One arginine stands out on our target, the plasmid mobilization relaxosome protein MobC from Pseudomonadota. It holds a positive charge beside a helical surface rich in leucine and other nonpolar residues. Our binder, a 76-residue miniprotein, lays its first two helices along that surface.

Here is the target: MQKKIKSGRTNDDHIYKRIYSLDIKLSPYEKELIENKFSQAGFNSMSAYVRNCIFDGAEERIDNFLTERFNFKILQQPFLTELNRIGSNANQLAKKVNSNKFFTKEEKNTINSQLENLLDEMKSIRNLIESQTEKNKNM

And here is the starting binder: MARLRRTVRTNLEDLDRLMRLAVRMRRGEGVTIQDIIDAADDVIDSVLDALDLFDGDGDEERARERAERRARRRAR

Modelled complex:
Amino acid sequence: MQKKIKSGRTNDDHIYKRIYSLDIKLSPYEKELIENKFSQAGFNSMSAYVRNCIFDGAEERIDNFLTERFNFKILQQPFLTELNRIGSNANQLAKKVNSNKFFTKEEKNTINSQLENLLDEMKSIRNLIESQTEKNKNM
Amino acid sequence: MARLRRTVRTNLEDLDRLMRLAVRMRRGEGVTIQDIIDAADDVIDSVLDALDLFDGDGDEERARERAERRARRRAR
């Protein structure tokens, strides 16, 4: 008994054929970021990685993108840089406090000045965050 | 001195918590803007506590009010 050869169907191939291109301009920062993410993701090509990000979870991805963009704006520019500097200054202050059992009047005045500067920097960062939240709500 | 060292330790712990939250937020790990604001307010209050020990009169009422605000933030 001969098996009948099934006729080929190729009409579904044309709708899945990748014949369109999309050009995106990236900043140097965005280029480095996507290359780092791609290198960790385990895809065979950047195109495959990008398509996976766009199509597998598009609705959740859009919500995450909007949240990440807002978080990214806050964290990238003045916030993380200032926090690192504030953290270094606070560590230096803690070393002074932990190194000495007693403080001279001059040492107390220096510690007070460092605390006042730390306070001003923290208030500035907090106000920046609050200002961005107010702007986002009014948009 | 014990109060001073404890206050400075609290300030460092608050700053470390804020930094960890900021890193988690950058990674998209479910940190909200309110979480960051609350952590920043914790740092501000610990700095104010230290300032009251050095420059202020050590007003226990202000220290108590800050402790109550901290407790409310942590309960959120």

That arginine is the target's Arg126, and it pairs with the binder's Asp41. All the structures and binding effects we discuss come from computation, not measurement. Each round mutates the best binder so far, which we call the parent sequence, and is judged against it.

We begin in helix 1 with R5M and M19L, which together are predicted to destabilize the complex severely. In the parent sequence, Arg5 grazes the target around Asn98, and Met19 rests on the target's Leu83 and Asn84. The variant cannot be placed reliably, so we have no new contacts to explain the loss.

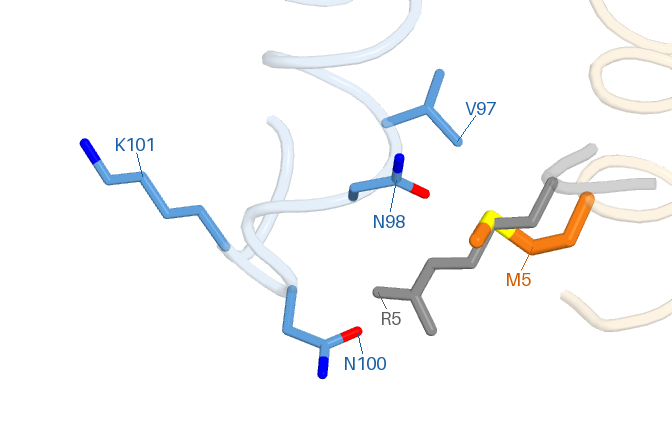
R5M near the target's Val97, Asn98, Asn100 and Lys101, with the old side chain gray, the new one orange and target residues blue. Only one of the repeated predictions is pictured each time, with dashes for its possible hydrogen bonds; only those that persist from model to model count as bonds in the text.

Round two, M25A with D55N, outperforms the parent sequence in silico. On helix 1, Met25 has no steady partner, while alanine brushes the target's Leu75. On helix 2, Asn55 turns a glancing contact with the target's Asn112 into a hydrogen bond. An amide can donate as well as accept, which may help, though either mutation could be responsible. We keep both.

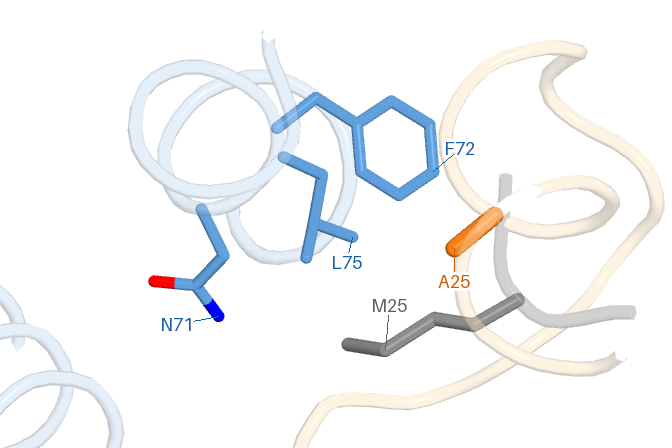
M25A beside the target's Asn71, Phe72 and Leu75.

Next come L4Q and L51F, and the pair underperforms badly in silico. Leu4, early in helix 1, sits against the target's Val97, which polar glutamine hardly reaches. On helix 2, Phe51 retains the target's Leu115 and Glu116 and adds Asn112. The cost could be the weakened nonpolar contact, the bulky ring, or both.

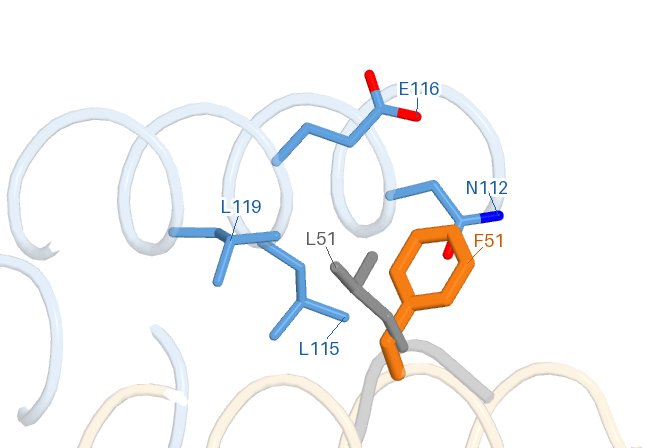
L51F among the target's Asn112, Leu115, Glu116 and Leu119.

In the middle of helix 2, I44L and V47N are predicted to destabilize the complex greatly. Ile44 normally lies against the target's Met122, Lys123 and Arg126, and Val47 against its Leu115, Leu118 and Leu119. No dependable arrangement emerges for the variant. Burying an amide among leucines is usually costly, but this round cannot separate the mutations.

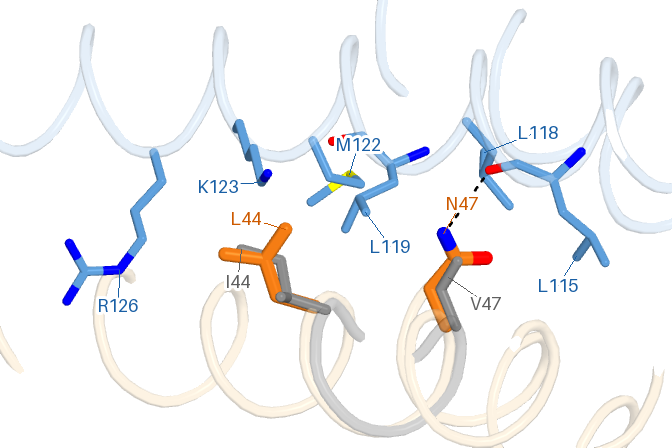
I44L and V47N with the target's Leu115, Leu118, Leu119, Met122, Lys123 and Arg126.

Round five is A25Y alone, which underperforms in silico. Where alanine skims the target's Leu75, tyrosine presses on Phe72 and Leu75 and hydrogen-bonds to the target backbone at Glu68 and Arg69. Meanwhile the binder's Leu18 and Ile33 change partners, so the ring may gain its contacts at the expense of the fit elsewhere.

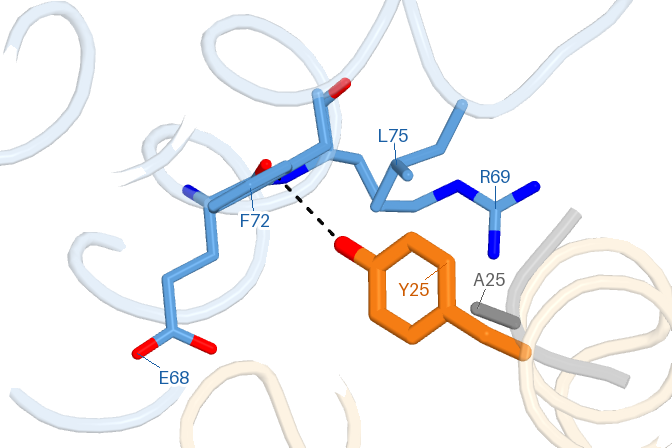
A25Y near the target's Glu68, Arg69, Phe72 and Leu75.

With R26S and D41A, the prediction is a much less stable complex. The parent's Arg26, on helix 1, leans on the target's Gln76 and hydrogen-bonds to Gln77, while Asp41, on helix 2, makes the salt bridge to the target's Arg126. The shorter replacements presumably give up these interactions, although the variant's placement is too uncertain to show it.

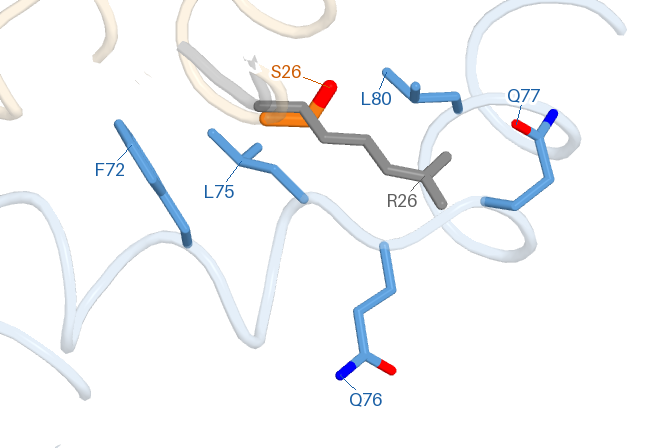
R26S, overlaid on the parent's pose, near the target's Gln76, Gln77 and Leu80.

Now take V23I with D41Q, which also underperforms heavily in silico. Val23, on helix 1, only grazes the target's Leu80, and glutamine at binder position 41 lacks the charge for a salt bridge. Again there is no trustworthy pose. Suspicion falls on losing Asp41, though both rounds carry a second mutation.

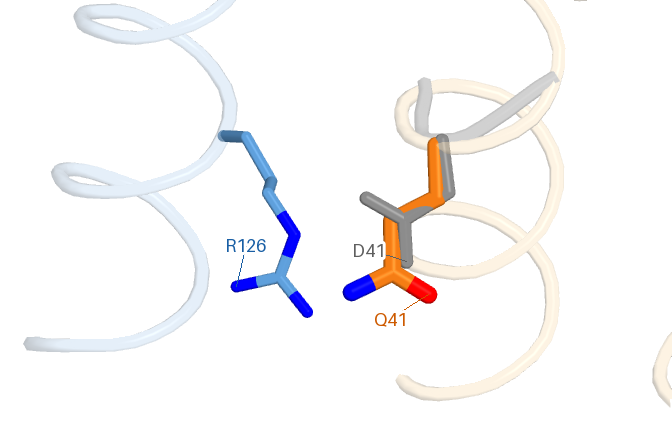
D41Q, overlaid on the parent's pose, opposite the target's Arg126.

Round eight tries I44L by itself, and it is predicted to destabilize the complex sharply. Isoleucine's seat on the target's Met122, Lys123 and Arg126 gives way to no convincing arrangement. Leucine has the same atoms but branches farther from the backbone, so shape seems to matter here. Notice that round four therefore tells us little about V47N.

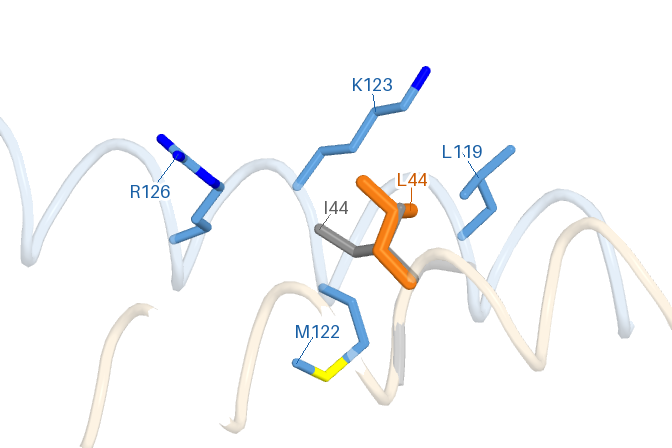
I44L, overlaid on the parent's pose, by the target's Leu119, Met122, Lys123 and Arg126.

One helical turn along, V47L is predicted to stabilize the complex. Leucine keeps the target's Leu118 and Leu119 and trades Leu115 for Met122, while the binder's Leu18 regains the target's Leu83. The extra carbon probably fills this nonpolar patch better. Leu47 joins the parent sequence.

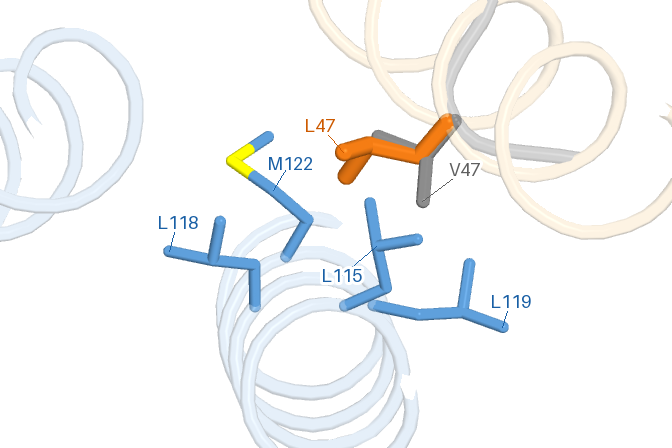
V47L against the target's Leu115, Leu118, Leu119 and Met122.

Still on helix 2, I36L and L51I together outperform in silico. Ile36 scarcely reaches the target's Ile129, whereas Leu36 settles against both Ile129 and Phe72. Ile51 holds the target's Leu115 and exchanges Glu116 for Leu119. Both now have more hydrophobic partners, a plausible source of the gain, and both go forward.

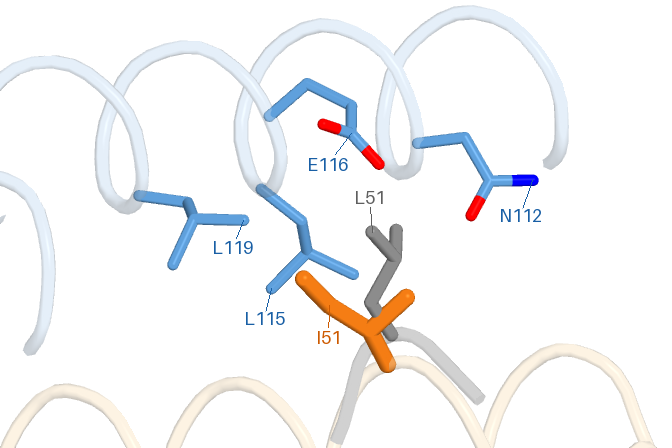
L51I beside the target's Asn112, Leu115, Glu116 and Leu119.

Round eleven combines R26Q with I51L, and a large destabilization is predicted. Beforehand, Arg26 lies along the target's Gln76 and Leu80, and Ile51 on its Leu115 and Leu119. Afterward, the binder has no well-defined position. Earlier parents tolerate Leu51, so the contacts don't explain a drop this big.

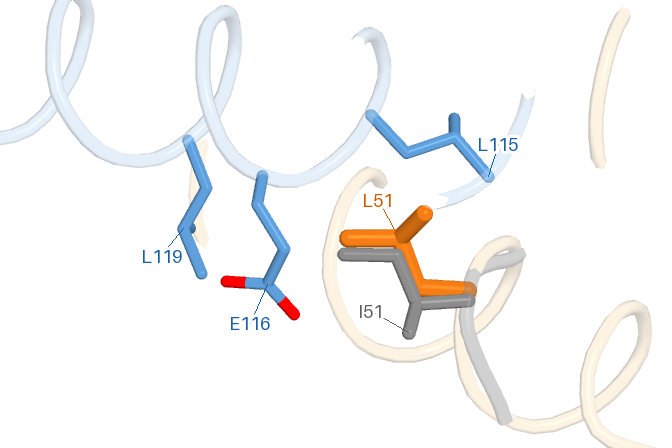
I51L, overlaid on the parent's pose, near the target's Leu115, Glu116 and Leu119.

What about I44K and L48Q? They underperform by a wide margin in silico. The binder shifts, with Lys44 leaving the target's Met122 patch for a salt bridge to its Glu82, and Gln48 losing leucine's hold on the target's Leu119. A new charge pair apparently cannot repay the lost nonpolar packing.

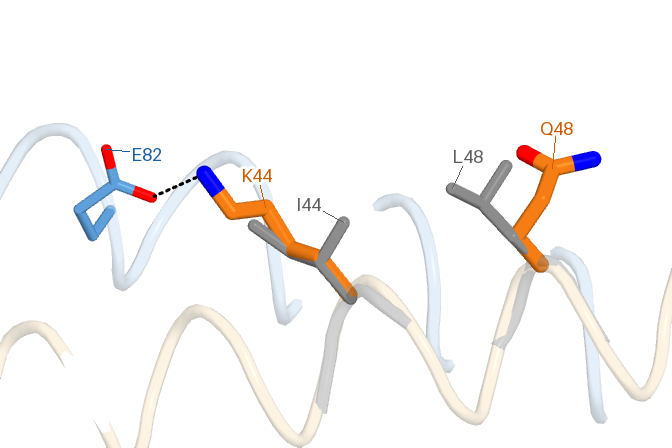
I44K and L48Q with the target's Glu82, the old binder laid onto the new pose.

Back on helix 1, R5S with R26Y is predicted to destabilize the complex. By now Arg5 hydrogen-bonds to the backbone of the target's Asn98, which serine only brushes. Tyr26 keeps the target's Gln76 and Leu80 and adds Leu75. The missing hydrogen bond may be the cause, but we cannot clear the tyrosine.

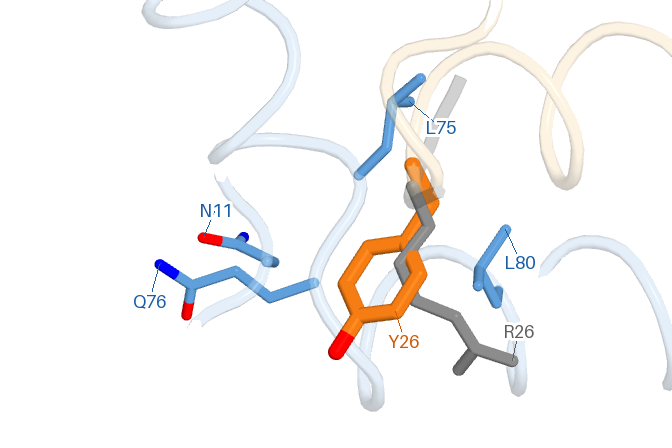
R26Y by the target's Leu75, Gln76 and Leu80.

V8I and R26N, in round fourteen, leave predicted stability about level. On helix 1, Ile8 adds the target's Val97 to valine's contact with Ala94, and Asn26 still meets the target's Gln76 and Leu80. So binder position 26 can do without its charge, at least in this pairing. The parent sequence stays.

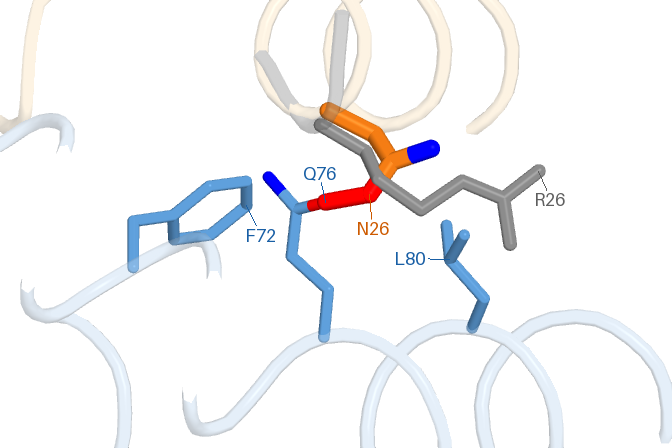
R26N near the target's Phe72, Gln76 and Leu80.

Then F54R, late in helix 2, underperforms drastically in silico. Phenylalanine nestles among the target's Val97, Phe103, Lys108, Ile111, Asn112 and Leu115. Arginine retains only Leu115, and the binder's Arg5, Leu12 and Ile33 lose contacts too. This largely nonpolar pocket appears to suit a ring far better than a charge.

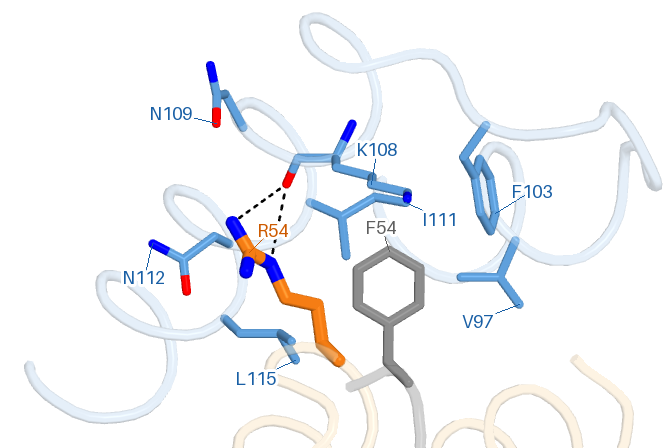
F54R among the target's Val97, Phe103, Lys108, Ile111, Asn112 and Leu115.

M19R with E61D makes little difference in silico. Met19's packing on the target's Leu83 and Asn84 loosens to a light touch with arginine, and binder position 61, on helix 3, has no steady target contact either way. Methionine seems dispensable here, but neither mutation is kept.

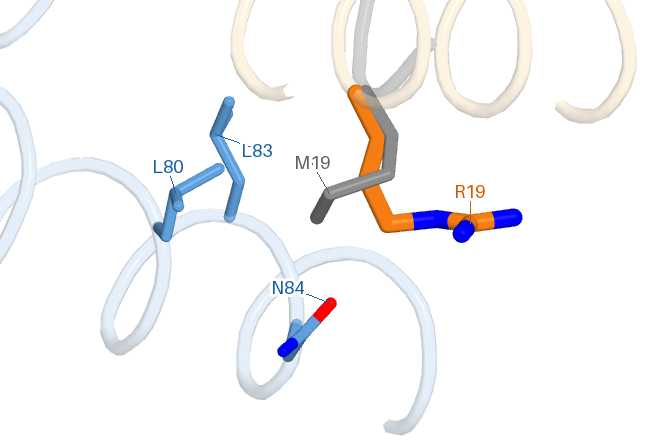
M19R beside the target's Leu80, Leu83 and Asn84.

Round seventeen brings L12Q and L47W, which are predicted to destabilize the complex. On helix 1, Gln12 swaps leucine's packing on the target's Ala90, Asn91 and Ala94 for a hydrogen bond to Asn91. Trp47 keeps the target's Leu118 and Leu119, adds Ala90 and Leu115, and hydrogen-bonds to the latter's backbone, yet the binder's Arg5 and Ile51 lose contacts. Crowding by tryptophan or the missing leucine could account for it.

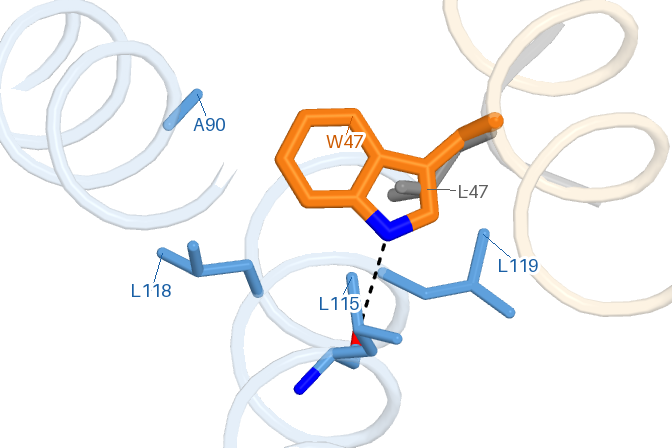
L47W against the target's Ala90, Leu115, Leu118 and Leu119.

Our best design, then, comes from round ten. It carries M25A, I36L, V47L, L51I and D55N, has a confidently predicted interface, and far outperforms the start in silico.

Here is its sequence: MARLRRTVRTNLEDLDRLMRLAVRARRGEGVTIQDLIDAADDVIDSLLDAIDLFNGDGDEERARERAERRARRRAR

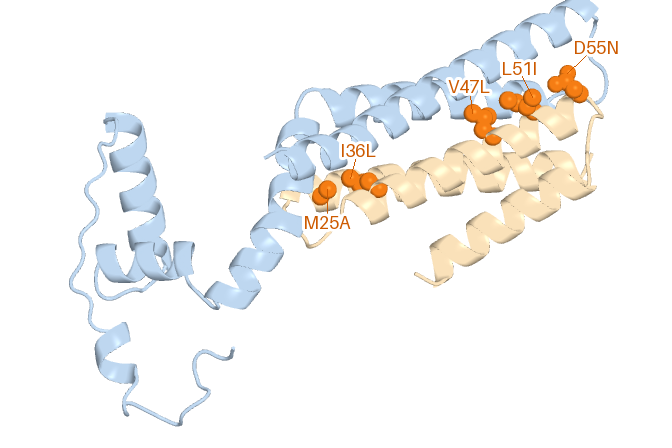
The final complex, with the target pale blue, the binder pale orange and side chains that differ from the start as orange spheres.

So what does MobC want? The predictions favor a closely fitted nonpolar face on binder helix 2. Single mutations give the clearest evidence: isoleucine at 44 against the target's Met122, leucine at 47 on its Leu118 and Leu119, and phenylalanine at 54 in the pocket by its Phe103. Paired mutations, less decisively, support the binder's Leu36, Leu48 and Ile51, with Asp41 facing the target's Arg126 and Asn55 facing its Asn112.

On binder helix 1, the predictions lean toward leucines at 4 and 12, arginine at 5 and a small residue at 25, while positions 19 and 26 tolerate some substitutions. They disfavor charged or polar groups on the nonpolar face, neutralizing Asp41, and large rings at 25 and perhaps 47 and 51, even when those rings add contacts.